The surface covered by the nanobody was a patch of helices flanked by an acidic loop, on a DUF3806 domain-containing protein from Myxococcota. Every structure and outcome described here came from a computer prediction of binding, and none was measured.

The target sequence was: MDAVRRQLRDHADGLVRTLARVGIELEYDHAGVAAVDRYIEANRALWSADDCDRMALAIGAFVGECMVAVYGGQWREDAERGPGVHLPAADITAFPLTKAGKHIRGDHSDSVASFFDVAGAIIAKGGIDRM

The starting nanobody was: QVQLQESGGGLVQAGGSLRLSCAASGHTSSINIVGWFRQAPGKEREFVGAIRYLGGSPSYADSVKDRFTISRDNAKNTVYLEMNNLKPEDTAVYYCAASTRVYGYTSYAENYNYWGQGTQVTVSS

Predicted structure:
């Protein structure tokens, strides 16, 4: 699992460097997720099919690392569905790579920013409900 | 721009073993999943198993679990399907397929962008 986390972090860091070259500064936080959401909206119509798959990996890894940093998430492997982020506080697993791919393909109900916000809301309710 | 070449098919007696190879060429850095599918005459194509390049964890159809093993040699851009304790119902054309997607279920054939031409496996009783 450590090697998979390193690969995912490397993809996320690569995105950070790429976007910095065009004046978009990313941090691993809520604002960073909002920024990549806007980046998808601005660019997805211009992306080839190969671009879409590559960006799904980079953006999904970035959003997942934000879930690690902000929500205390832990990457977990799932052979059928791919890498997910387990959120211990709510005992759920989120799939940011899948969400990024869906958002990029243009399904308006699928947004990485909304996905990230919903995960935070579930954690807050799960923590409260467990009391 | 990815090409897949299967090899290793043939005729084998029930209870025997075969190893299939799926060699990838072209833009192999875009591959994230390699899957194996099979199709017997008059039947629909079915999922056999797959391996994700990220993490390296294989998955298998229930019918082949514990008999088949998928492995990967990154240096050779090759994925292997090791088939043990073969049964007559394993007789089929075996296809390897590659996906550029990092998401979605490995068992869904529509998630695969590239397909090999297939190799025949025949298991006699």
């Amino acid at each position: 699992m450590d090697a998979v986390r390193r690969q995912l972090r490397d993809h996320a860091d690569g995105l950070v460097r790429t976007l910095a070259r065009v004046g978009i500064e990313l941090e691993y936080d809520h604002a960073g997720v909002a920024a990549v959401d806007r980046y998808i909206e601005a660019n997805r119509a211009l992306w080839s099919a190969d671009d879409c798959d590559r960006m799904a990996l980079a953006i999904g890894a970035f959003v997942g690392e934000c879930m690690v940093a902000v929500y205390g998430g832990q990457w977990r492997e799932d052979a059928e569905r791919g890498p997910g982020v387990h959120l211990p506080a709510a005992d759920i697993t989120a799939f940011p790579l899948t969400k990024a791919g869906k958002h990029i393909r243009g399904d308006h109900s699928d947004s990485v920013a909304s996905f990230f916000d919903v995960a935070g809301a579930i954690i807050a309710k799960g923590g409260i409900d467990r009391m | 721009q990815v090409q897949l070449q299967e090899s290793g098919g043939g005729l084998v007696q029930a209870g025997g073993s075969l190893r299939l190879s799926c060699a990838a060429s072209g833009h192999t850095s875009s591959i994230n999943i390699v899957g194996w599918f099979r199709q017997a005459p008059g039947k629909e194509r079915e999922f056999v198993g797959a391996i994700r390049y990220l993490g390296g964890s294989p998955s298998y159809a229930d019918s082949v679990k514990d008999r088949f093993t998928i492995s990967r040699d990154n240096a050779k851009n090759t994925v292997y399907l090791e088939m043990n304790n073969l049964k007559p119902e394993d007789t089929a054309v075996y296809y390897c397929a590659a996906s550029t997607r990092v998401y979605g279920y490995t068992s869904y054939a529509e998630n695969y962008n590239y397909w090999g031409q297939g190799t025949q496996v025949t298991v006699s009783s």

Numbering ran sequentially along each chain, without an antibody scheme. The binder's CDR3 reached across the target's helices, around Leu57, Leu97 and Arg105, and along the loop bearing Glu80 and Arg81. CDR2 met that same loop and the helix near the target's N terminus. Each trial mutated the binder and was compared with the parent, the best design up to that point.

The first trial, Y103F+Y105K in CDR3, was disfavored by the calculation. Tyr103 had rested against the target's Ala56, Leu97, Thr98 and Gly101 and hydrogen-bonded to Arg105. Phenylalanine, lacking the hydroxyl, lost that bond as well as the Leu97 contact. Tyr105 had lain against the target's Glu80 and Arg81, whereas lysine kept only Glu80. The binder's Ser107 gained a hydrogen bond to Glu80, apparently too little to compensate.

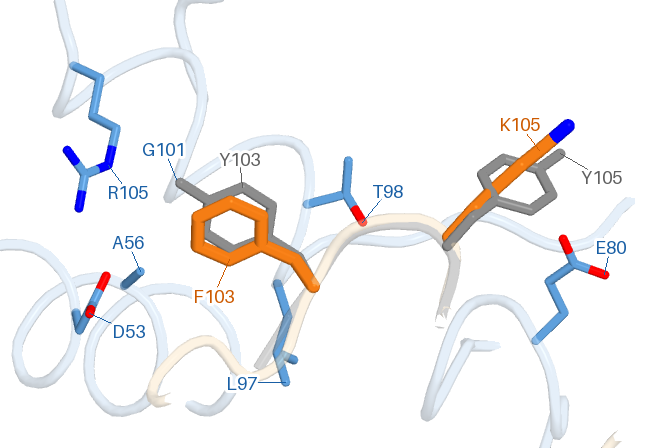
Y103F+Y105K near the target's Glu80, Leu97 and Arg105, with old side chains in gray, new ones in orange and target residues in blue. Dashes in these pictures mark polar contacts in a single prediction; a bond that most other predictions lack is treated as absent in the text.

The calculation strongly disfavored trial 2, V102I+Y105P, and could not place the binder reliably. Val102 had touched the target's Leu57 and Leu97, where isoleucine may have been too bulky. Proline at 105 removed an aromatic ring and constrained the backbone, so either mutation could have been responsible.

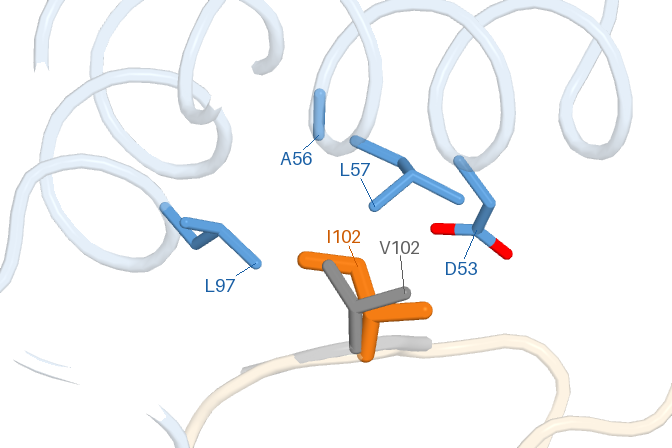
V102I with the target's Asp53, Ala56, Leu57 and Leu97.

G104V, in trial 3, was also heavily disfavored and gave no dependable binding mode. Gly104 had only grazed the target's Glu80, Arg81 and Thr98, so lost contacts explained little. CDR3 may have needed a backbone bend there that glycine adopts easily and valine resists.

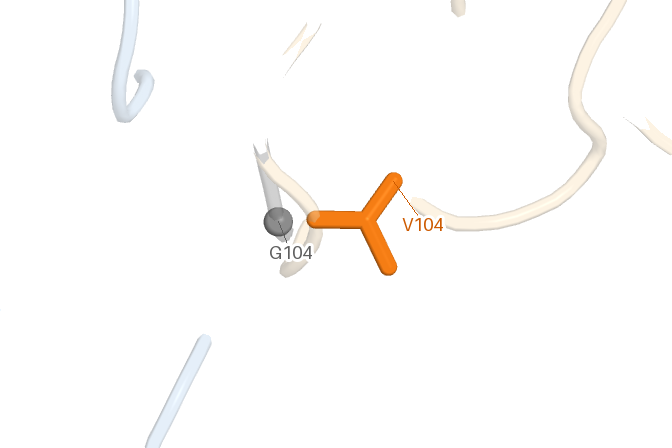
G104V, with no target residue close enough to be drawn.

Trial 4 was R52E in CDR2, which the calculation disfavored by a wide margin. Arg52 had hydrogen-bonded to the backbone of the target's Ala79 and Glu80 while leaning on Arg81 and Gly82. The variant had no trustworthy placement, plausibly because glutamate cannot donate those bonds and brought negative charge to an acidic loop.

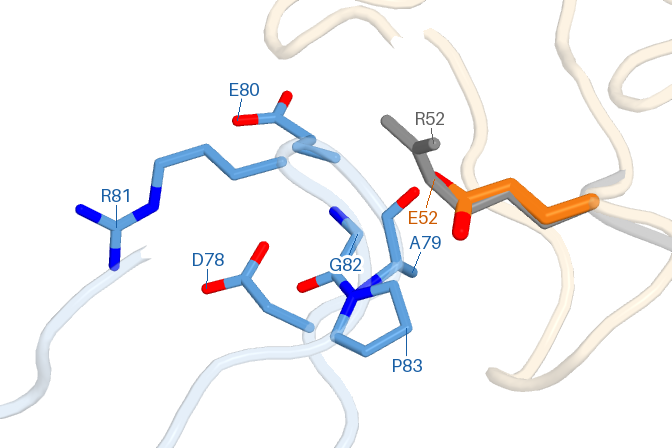
R52E laid onto the parent's pose, beside the target's loop from Asp78 to Pro83.

In trial 5, L54Y+Y105Q was strongly disfavored. Leu54 in CDR2 had nestled among the target's Gln7, Leu8 and Pro83, a space that tyrosine may have overfilled. Glutamine meanwhile took away the ring that had covered Glu80 and Arg81. The modelled complex was too uncertain to separate these effects.

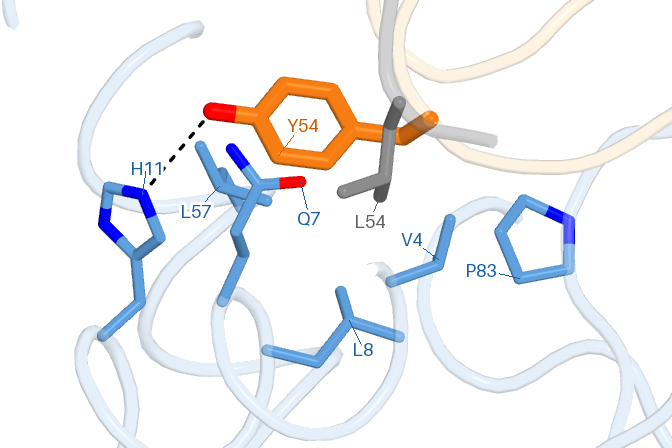
L54Y with the target's Gln7, Leu8, His11 and Pro83.

G55L+T106I, in trial 6, was favored by the calculation and became the parent. Gly55 in CDR2 had scarcely reached the target, but leucine pressed against Val4, Glu77, Gly82 and Pro83, probably filling vacant space. In CDR3, Ile106 kept threonine's backbone-to-backbone hydrogen bond with the target's Glu80 and added packing against that residue. The binder's Ser107 also gained hydrogen bonds to Glu80. In exchange, its Arg52 let go of the target's Ala79 and Arg81, and its Ser59 left Ala79. The gain belonged to the pair, since neither mutation was tried alone.

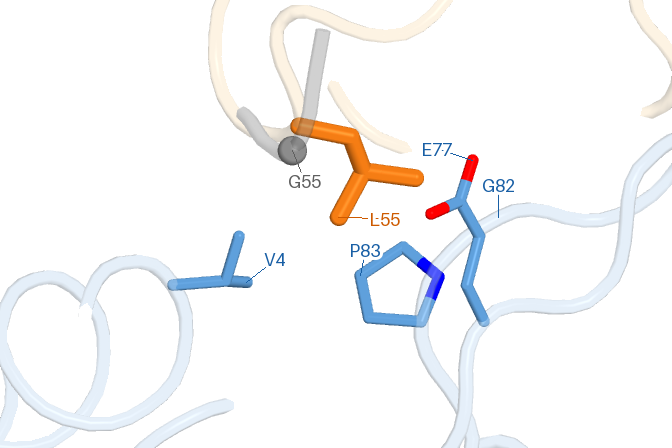
G55L with the target's Val4, Glu77, Gly82 and Pro83.

Against this new parent, R101Q+I106K in trial 7 was sharply disfavored. On paper both CDR3 mutations looked helpful: the binder's Arg101 had sat against the target's like-charged Arg105, and lysine might have paired with Glu80. Yet no convincing complex emerged. Losing the packing of Arg101 or Ile106 may have outweighed any benefit from charge.

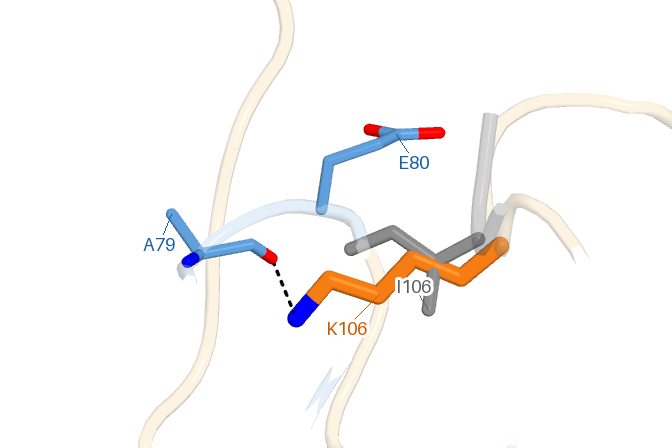
I106K with the target's Ala79 and Glu80.

Trial 8, the conservative I106L, was strongly disfavored too, leaving the binder's position unresolved. Leucine matches isoleucine in size and hydrophobicity but branches farther from the backbone. Threonine and isoleucine both branch at the beta carbon, which may have held the backbone in shape for its hydrogen bond to the target's Glu80.

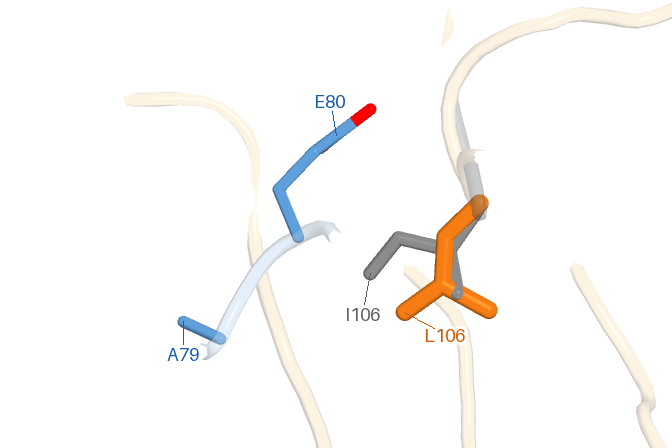
I106L with the target's Ala79 and Glu80.

The calculation favored V102P in trial 9, and it was carried forward. Proline kept valine's contacts with the target's Leu57 and Leu97 and added Asp53 and Ala56. Its compact ring appeared to suit this largely nonpolar helical surface and may also have stiffened CDR3. As a lone mutation, it could take the credit.

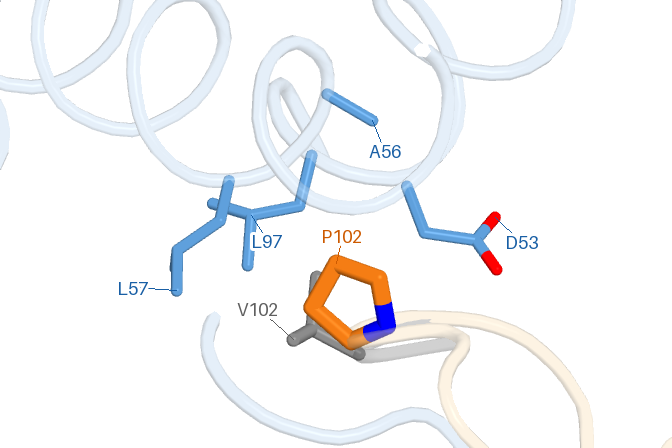
V102P with the target's Asp53, Ala56, Leu57 and Leu97.

N32L+P102L followed in trial 10 and was heavily disfavored, with no reliable docking. Asn32 in CDR1 had merely brushed the target's Leu57, while Pro102 had been seated among Asp53, Ala56, Leu57 and Leu97. Leucine at 102 may have been too large, although the CDR1 mutation could also have contributed.

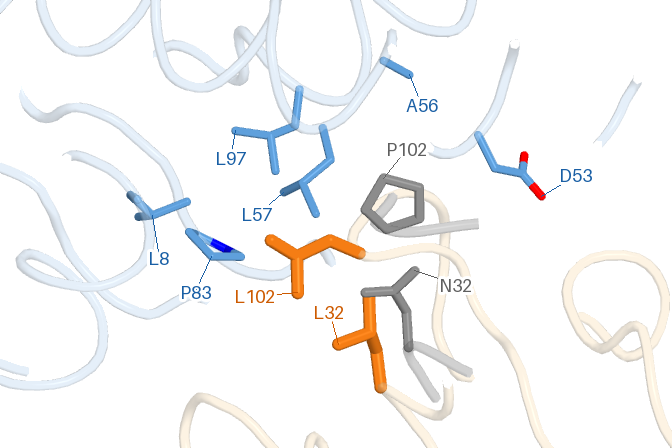
N32L+P102L with the target's Leu8, Asp53, Ala56, Leu57 and Leu97.

Trial 11, P102K+Y105D, was likewise strongly disfavored and yielded no credible complex. Lysine put a long, charged chain where proline had met the target's leucines, and aspartate put a negative charge where tyrosine had met Glu80. Either was a plausible mismatch.

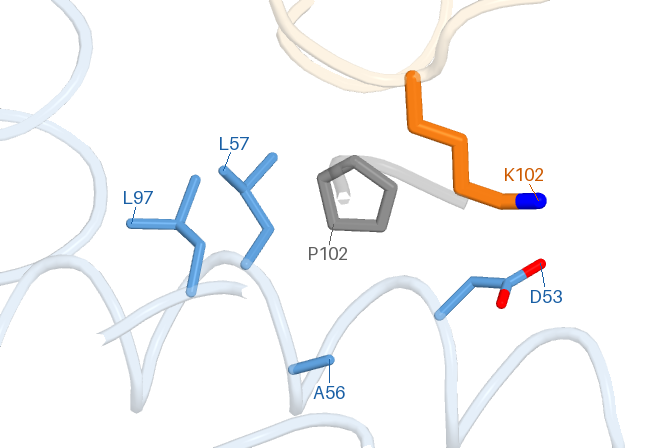
P102K with the target's Asp53, Ala56, Leu57 and Leu97.

For Y105E+S107N, in trial 12, the calculation was deeply unfavorable. Glu105 made only glancing contact with the target's Glu80 and Arg81, which tyrosine had covered. Asn107 lost serine's hydrogen bonds to Glu80 and found no lasting replacement, and the binder's Ile106 lost a backbone hydrogen bond to Glu80. CDR3's hold on the loop had loosened, perhaps partly through repulsion between the glutamates.

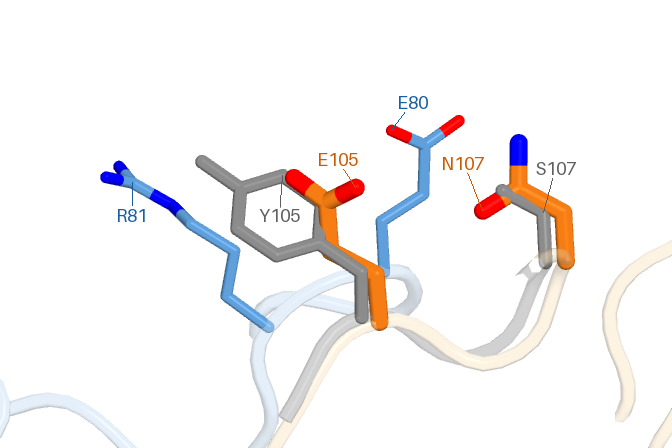
Y105E+S107N with the target's Glu80 and Arg81.

N32P, in trial 13, was disfavored. Asparagine's faint contact with the target's Leu57 disappeared, and over in CDR2, Ser57 lost its hydrogen bond to the target's Glu77. Proline may have reshaped CDR1 and nudged the neighboring loop.

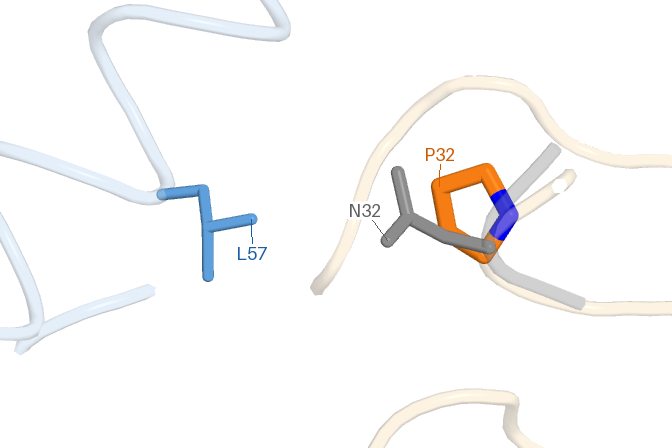
N32P with the target's Leu57.

The calculation came down hard against L55V+Y103L in trial 14, and the binding mode became uncertain. Valine shortened the side chain that had reached the target's Val4, Glu77 and Pro83. Leucine at 103 offered neither the ring that had lain along the helices nor the hydroxyl that had bonded to Arg105. Both losses could have mattered.

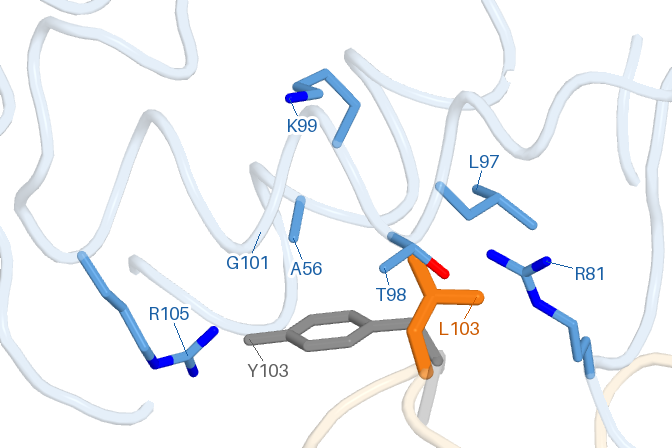
Y103L with the target's Ala56, Leu97, Thr98, Gly101 and Arg105.

Trial 15, P58T+Y108R, was favored and became the parent. Neither position 58 in CDR2 nor 108 in CDR3 touched the target consistently, before or after. The binder's Leu55 traded the target's Gly82 for Gln7, and Ile106 lost a hydrogen bond to Glu80, though their backbone-to-backbone link remained. These shifts did not explain the gain, which may have come indirectly from loop shape or charge.

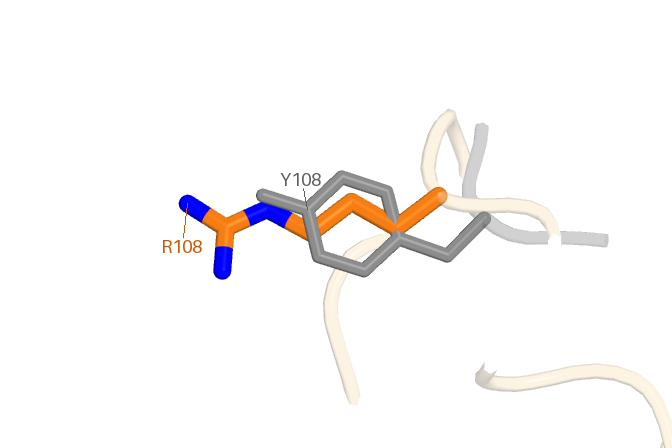
Y108R, with no target residue close enough to be drawn.

That design, carrying G55L+P58T+V102P+T106I+Y108R, was the best overall. The calculation strongly favored it over the start and modelled its interface with confidence.

Its sequence was: QVQLQESGGGLVQAGGSLRLSCAASGHTSSINIVGWFRQAPGKEREFVGAIRYLLGSTSYADSVKDRFTISRDNAKNTVYLEMNNLKPEDTAVYYCAASTRPYGYISRAENYNYWGQGTQVTVSS

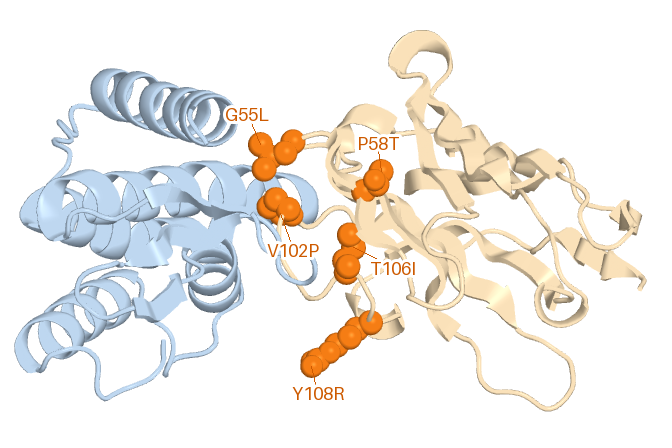
The final complex, with the target in pale blue, the binder in pale orange and side chains that differ from the start as orange spheres.

On the target's helices, the predictions favored a compact proline at binder position 102, against Asp53 and Leu57, and a tyrosine at 103, with its ring along Leu97 and its hydroxyl at Arg105. The binder's His27 and Thr100 added hydrogen bonds to Asp50 and Asp53, respectively. In CDR2, the preferred design had Leu54 against the target's Leu57, Leu55 reaching Val4, Gln7 and Glu77, and Ser57 bonded to Glu77.

Around the target's Glu80, the predictions favored a hydrogen-bonding arginine at 52, a tyrosine at 105, a beta-branched side chain at 106 and a small serine at 107, with glycine preserved at 104. They argued against glutamate at 52, valine at 104, leucine at 106 and proline at 32. On the weaker evidence of paired mutations, they also discouraged larger side chains at 102, acidic ones at 105 and giving up either tyrosine.